Researcher: A proline on a surface loop sits at the heart of this site, on an EfeO-type cupredoxin-like domain-containing protein from a Gemmatimonadota bacterium.

The target sequence is: MAVRSLTRAGVLLAALALAAPSRTGAQGTASERVQYVKVVGADYQFHAPASVEEGISVFHLVNAGSDVHQMTVIELGTGHTVKDFFDAMHAKGMPPAWAVTVGATPIIQKGTEALLALRLPPGKYVLACLIPASDGRSHTEKGMYQAFNVTPLAKAAAKPSAPAKAAPATPAKKP

The starting minibinder, 77 residues long, is: MNELLMEISKYIYPSAGFFLYVVRARFKDEKDFEEVLRRLLRYLRRKSKKSGKSKFTDEELIELLREVLEEMKKEKQ

A model of the two together, with the target as the first chain:
């Protein structure tokens, strides 16, 4: 708590004001977590990371299947699991009120791609393809979903977690 | 059928992303499902043109489904 001794240095503040331009903005922007998240859609499953850090995630959906697909990002409510979500869907034939769609790609053809940029707070999420199929089921009922977590940035302060899967590998190693 | 789904999805807000799932669950027969989709698309195009709206909410989509069902009931002679 040695901060008090500095406020009396009004003469120093005048001199430092000329020499010390703003330290805001750029540092915060440089520390912003923007993550590239590759998602491969097949018939009928997603392949994606199990977790990302909070912040901006740019989901890159590649349709590697033969059917049309869509990636819907669903936020699960506090205290709800992926099992709770699908149990509710099965029991009622409709989504539970606590499951919130936060974004979705367009429906895309085989061999095409889409980008979806979202700001995600910490929590539990599901990637789902809710496209109806010709067999009376949806693609999610055929298994096309994948849970993932969004972790707080402050978790790294205790100690580095290994493995830090999706987020840090790309920005640190890019040429 | 995939073309119908892609065209209809242009009129749906992301927050209403379960609508097509719900319609699939209600209409299990493939011919009935496709007929409902064709009627839904016709109504969506008409309402979009009249209102100038490009996307519709859950409540608007549910009401539109009711209109489609009423039309189909009238056609049973």
């Amino acid at each position: 708590m040695a901060v008090r001794s500095l406020t009396r240095a009004g003469v120093l503040l005048a001199a430092l004001a000329l020499a010390a331009p703003s330290r805001t903005g750029a540092q915060g922007t440089a520390s912003e977590r923007v993550q590239y998240v590759k998602v491969v859609g097949a018939d009928y499953q997603f392949h994606a990371p199990a977790s990302v850090e909070e912040g901006i995630s740019v989901f890159h959906l590649v349709n590697a299947g033969s059917d049309v697909h869509q990636m819907t990002v669903i936020e699960l409510g506090t205290g709800h699991t992926v099992k709770d979500f699908f149990d509710a869907m099965h029991a009622k034939g409709m989504p539970p009120a606590w499951a919130v769609t936060v974004g979705a790609t367009p429906i895309i053809q085989k061999g095409t791609e889409a980008l979806l940029a979202l700001r995600l707070p910490p929590g539990k999420y599901v990637l789902a393809c809710l496209i109806p199929a010709s067999d009376g089921r949806s693609h999610t009922e055929k298994g096309m979903y994948q849970a993932f977590n969004v972790t707080p940035l402050a978790k790294a302060a205790a100690k580095p977690s290994a493995p830090a899967k999706a987020a840090p590998a790309t920005p640190a190693k890019k040429p | 059928m995939n073309e119908l789904l892609m065209e209809i999805s242009k009129y749906i807000y992301p927050s209403a992303g379960f609508f097509l799932y719900v319609v699939r669950a209600r209409f299990k027969d493939e011919k009935d499902f496709e007929e409902v989709l064709r009627r839904l698309l016709r109504y969506l195009r008409r309402k979009s043109k009249k209102s100038g709206k490009s996307k519709f909410t859950d409540e608007e989509l549910i009401e539109l489904l009711r209109e489609v069902l009423e039309e189909m009931k009238k056609e049973k002679q």

How do they meet?

Modeller: Every structure and outcome here is a computed prediction, and none comes from an assay. That proline, target P132, is surrounded by binder L5, L20, R24 and F33. On binder helix 2, F18 and Y21 cover a hydrophobic patch around target M89 and L130.

Researcher: What does M6E/R24S/K28Y do to the binder?

Modeller: The modelled interaction gets much weaker. Originally, binder M6 lies against target I107 and Q109, while binder R24 and K28 hydrogen-bond to the target backbone at A133 and G136. The variant has no reliable pose, so its contacts are unknown and no single substitution can be blamed. The starting design remains the current lead.

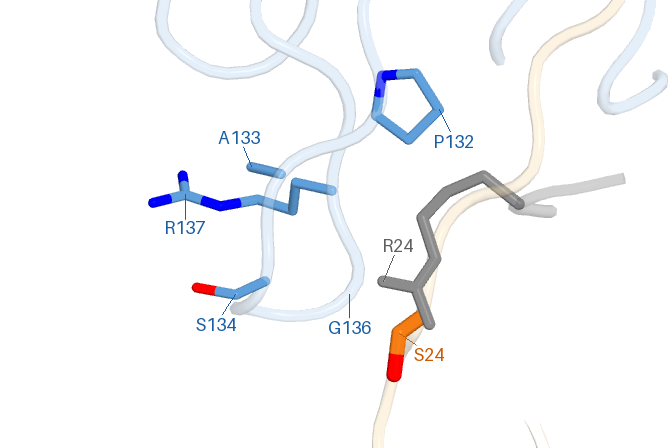
R24S overlaid on the earlier pose near target P132, A133, S134, G136 and R137, with the old side chain gray, the new one orange and target residues blue. Here and below, any dashes link polar atoms that lie close in one sampled model; the description keeps to bonds found in a majority of the models.

Researcher: And N2L/P14S/E30I?

Modeller: This step is predicted to diminish binding sharply. In the lead, binder N2 hydrogen-bonds to target D67, binder P14 grazes target T101 and A104, and binder E30 rests on target S134. Leucine's side chain cannot make that hydrogen bond, which may contribute, but the variant cannot be placed with confidence.

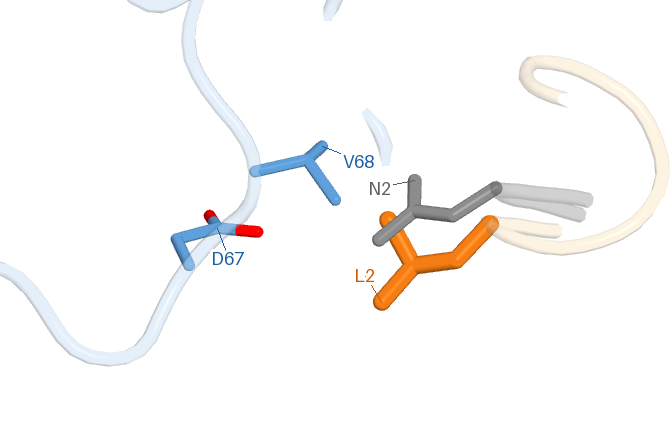
N2L beside target D67 and V68.

Researcher: What about A25K, in helix 2?

Modeller: The modelled interaction gets much stronger. Alanine only brushes target G93, whereas lysine lies against it and forms a salt bridge with target E141. A long, positive side chain probably helps by reaching an acid that alanine cannot. This becomes the current lead.

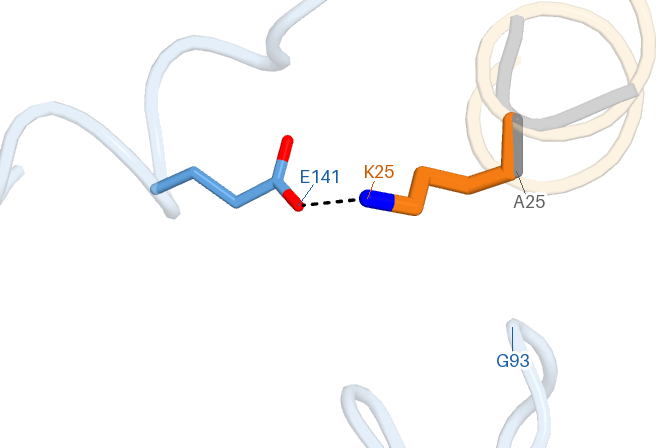
A25K with target G93 and E141.

Researcher: With K25 in place, how does Y13E/F18W/F33L fare?

Modeller: Predicted binding falls steeply. Binder position 13 has no persistent target contact either way. W18 keeps the phenylalanine's partners and adds a hydrogen bond to target T101, and L33 still meets target P132. Binder P14 gains a backbone hydrogen bond to target A104, but binder M1 and L20 lose their packing. Extra hydrogen bonds are no guarantee, though the substitutions' effects cannot be separated.

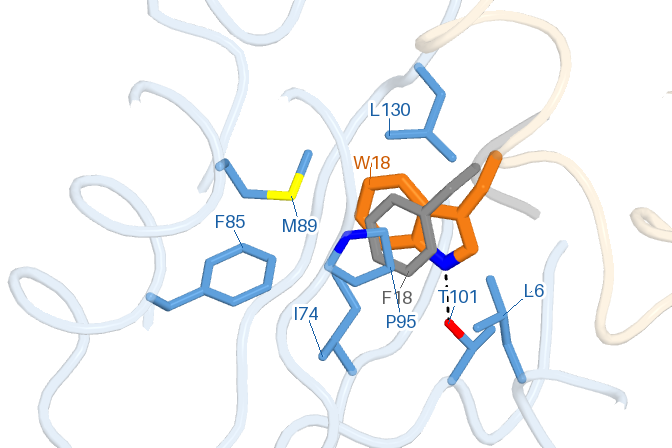
F18W among target L6, I74, F85, M89, P95, T101 and L130.

Researcher: What if the only substitution is F33M, in helix 3?

Modeller: That weakens the modelled interaction. Both side chains touch target P132, while binder M1 loses target S134. An aromatic face may suit the proline ring better than a flexible methionine does.

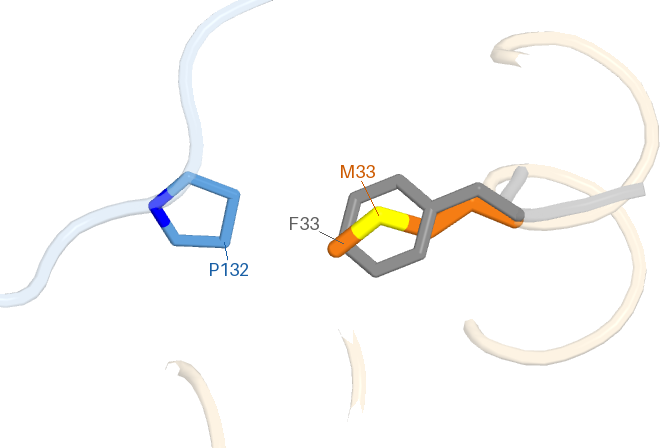
F33M next to target P132.

Researcher: And S15E, in the loop before helix 2?

Modeller: It is predicted to diminish binding. Serine skims target T101, and glutamate makes only glancing contact with target A9 and T101. The pose shifts, separating binder Y21 from target T140 and binder R24 from target R137. In this setting, the longer side chain seems to unsettle the interface for little return.

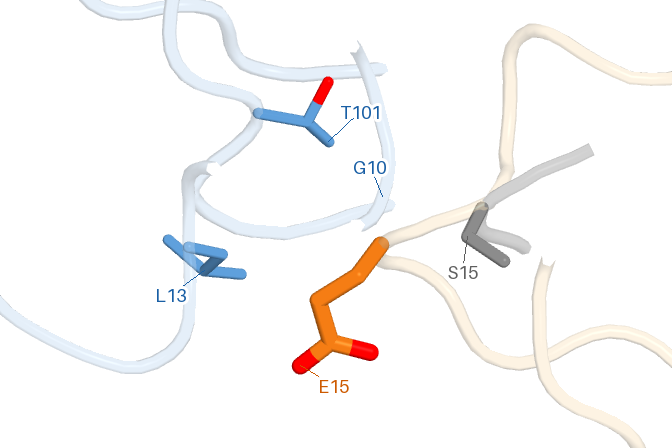
S15E with target G10, L13 and T101.

Researcher: What comes of L5I/K25R/F33Q?

Modeller: A much weaker modelled interaction. Binder position 5 moves from target P132 to I107, and Q33 only grazes the proline that F33 covered. R25 stays against target G93 but lacks the salt bridge to target E141, which passes to binder R24 as its hydrogen bond switches from target A133 to G136. Uncovering the proline could matter, as could the rearranged charges.

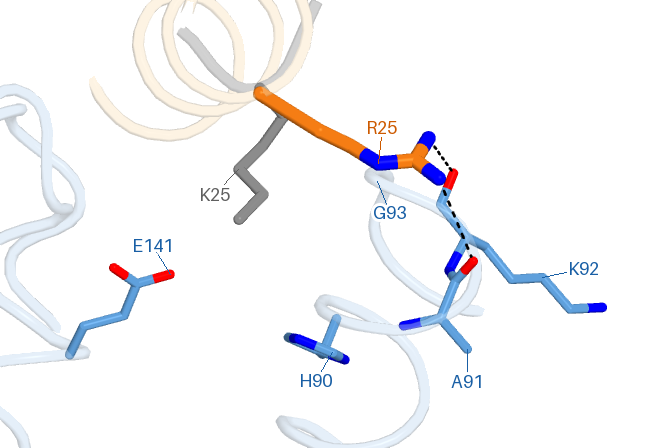
K25R near target H90, A91, K92, G93 and E141.

Researcher: How about F18Y, which adds just a hydroxyl?

Modeller: Binding is predicted to diminish greatly. Tyrosine keeps target F85, M89, P95 and L130 but loses I74, and binder Y21 comes away from target L130 and T140. The polar hydroxyl is probably hard to accommodate in this hydrophobic patch.

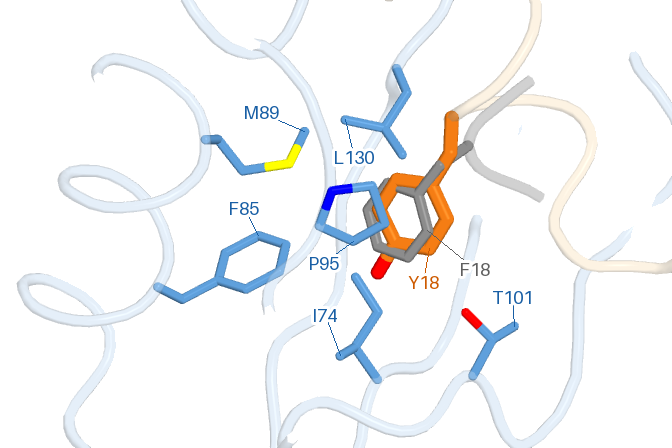
F18Y among target I74, F85, M89, P95, T101 and L130.

Researcher: And S9T, in helix 1?

Modeller: The modelled interaction gets far weaker. Either residue rests on target I107, yet binder Y21 and R24 lose target T140 and R137, respectively. Threonine's branching may sit poorly in the helix, but the contacts don't explain so large an effect.

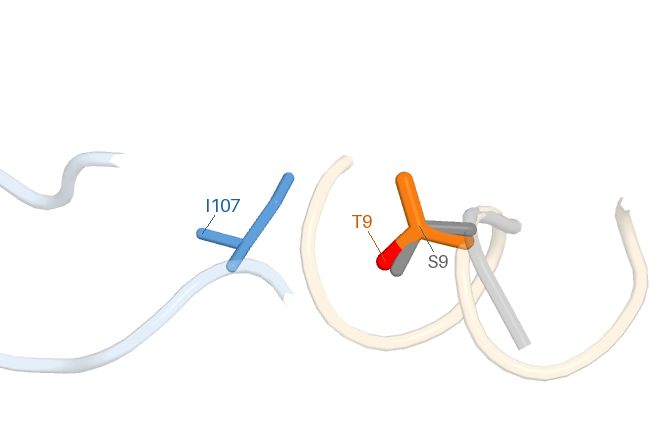
S9T beside target I107.

Researcher: What does R24S do by itself?

Modeller: Predicted binding diminishes. Arginine stretches along target P132, G136 and R137 and hydrogen-bonds to the backbone of A133. Serine keeps only the proline contact, presumably because it is too short to span that loop.

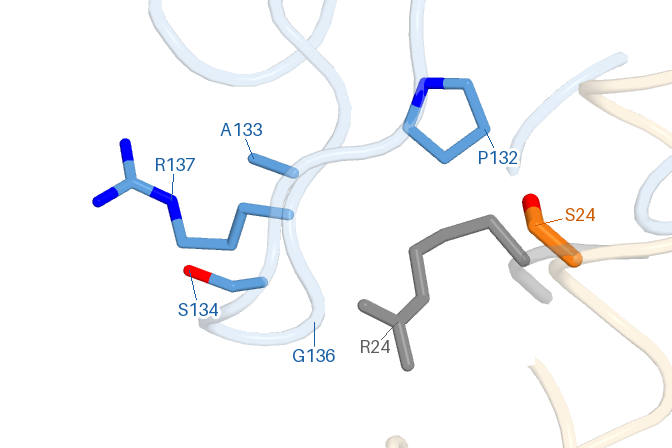
R24S with target P132, A133, S134, G136 and R137.

Researcher: And L5I by itself, in helix 1?

Modeller: The modelled interaction weakens. Isoleucine adds target I131 to leucine's contact with P132, and binder A16 and G17 pick up target I107 and Q70. However, binder R24 loses its hydrogen bond to target A133, and binder M1 and Y21 lose some packing, which may outweigh the gains. The current lead still carries only A25K.

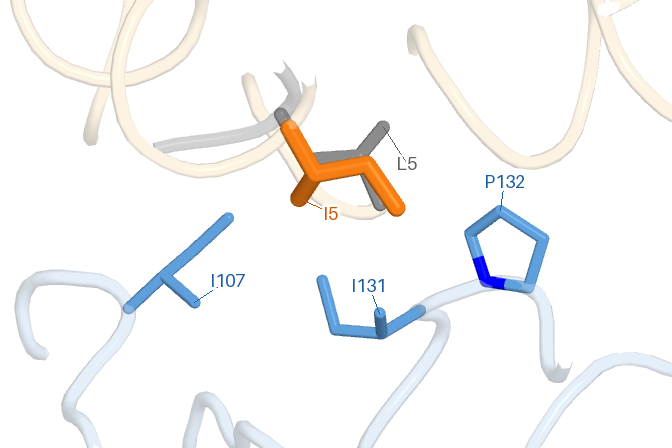
L5I near target I107, I131 and P132.

Researcher: What happens when L5I/S15E/F18W come in one step?

Modeller: Together they are predicted to boost binding. Binder I5 again adds target I131 to P132, and E15 settles against target T101 and G103, where serine made scant contact. W18 keeps target M89 and P95, gains M94 and leaves I74, F85 and L130. The backbone of binder P14 now hydrogen-bonds to target Q70, and binder Y21 reaches target F86.

L5I and S15E each weaken the modelled interaction alone, so the substitutions may depend on one another. F18W is never isolated and cannot take the credit. All three join K25 in the current lead.

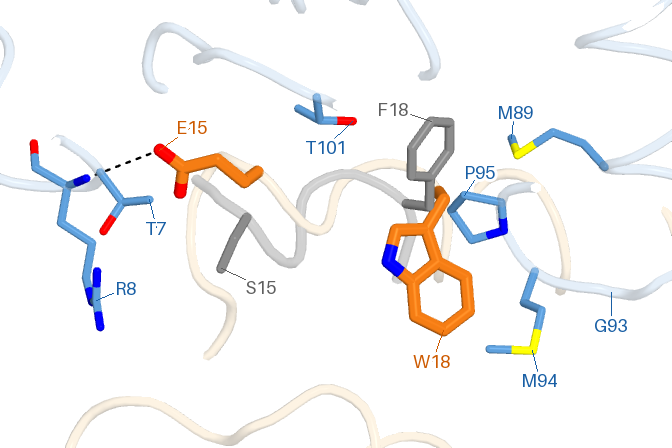
F18W and S15E with target T7, R8, M89, G93, M94, P95 and T101.

Researcher: From there, what about N2G/L20F/F33L?

Modeller: Predicted binding drops a long way. G2 gives up asparagine's hydrogen bond to target D67 and hardly reaches V68. F20 spreads from target P132 onto I107 and I131, while L33 stays on the proline. Binder R24 trades its bond to target A133 for bonds to G136 and E141. The added packing apparently cannot offset the other changes, though no one cause is isolated.

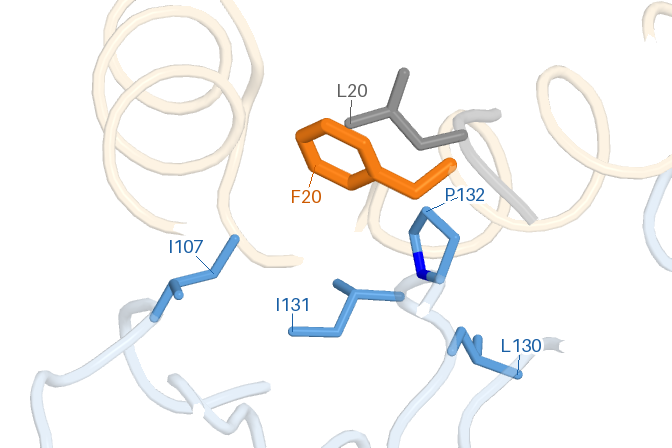
L20F beside target I107, L130, I131 and P132.

Researcher: What does the charge reversal D58K do in helix 4?

Modeller: It makes the modelled interaction weaker. Aspartate has no lasting target contact, and lysine merely brushes target M94. Binder I5 loses target I131, and binder P14 loses target Q70 and A104, so the effect looks indirect.

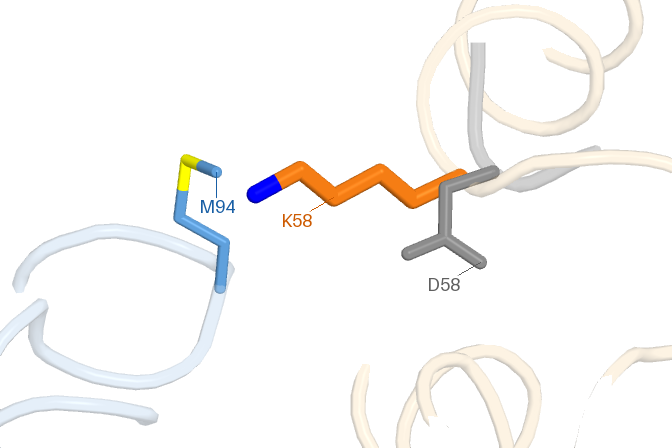
D58K with target M94.

Researcher: And I62M, in the same helix?

Modeller: This step is predicted to diminish binding. Neither residue steadily touches the target, yet binder I5, P14 and Y21 lose target I131, Q70 and F86, respectively. Local contacts don't explain that; a change in the binder's own packing is one possibility.

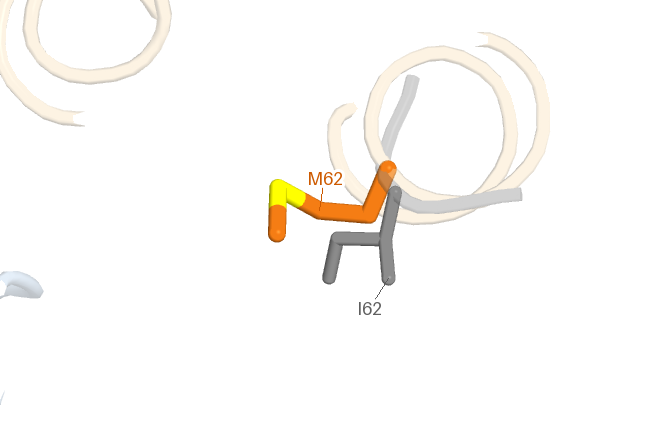
I62M, with no target residue close enough to draw.

Researcher: Which design comes out best overall?

Modeller: The one carrying L5I/S15E/F18W/A25K. Its modelled interaction is much stronger than the starting design's, and its interface is confidently predicted.

Its sequence is: MNELIMEISKYIYPEAGWFLYVVRKRFKDEKDFEEVLRRLLRYLRRKSKKSGKSKFTDEELIELLREVLEEMKKEKQ

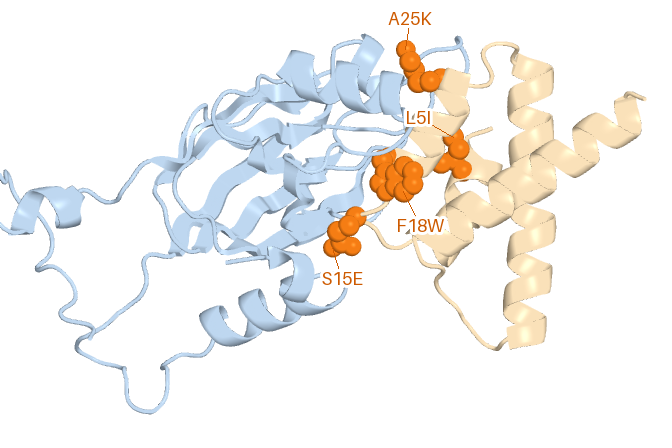
The whole final complex, with the target pale blue, the binder pale orange and the side chains of L5I/S15E/F18W/A25K as orange spheres.

Researcher: So what does this target want from a binder?

Modeller: The predictions favor enclosing target P132 with aliphatic side chains at binder positions 5 and 20, phenylalanine at 33, and an arginine at 24 that also bonds to the backbone of target A133. They favor lysine at 25 to pair with target E141, and aromatic rings at 18 and 21 over the patch around target M89. Binder I5, E15 and W18 are favored as a set. The best model also has hydrogen bonds from binder N2 to target D67 and from the binder P14 backbone to target Q70, though neither is assessed alone.

In the backgrounds examined, the predictions argue against tyrosine at binder position 18, threonine at 9, serine at 24 and methionine at 33. They also favor keeping binder D58 and I62, even though neither steadily touches the target.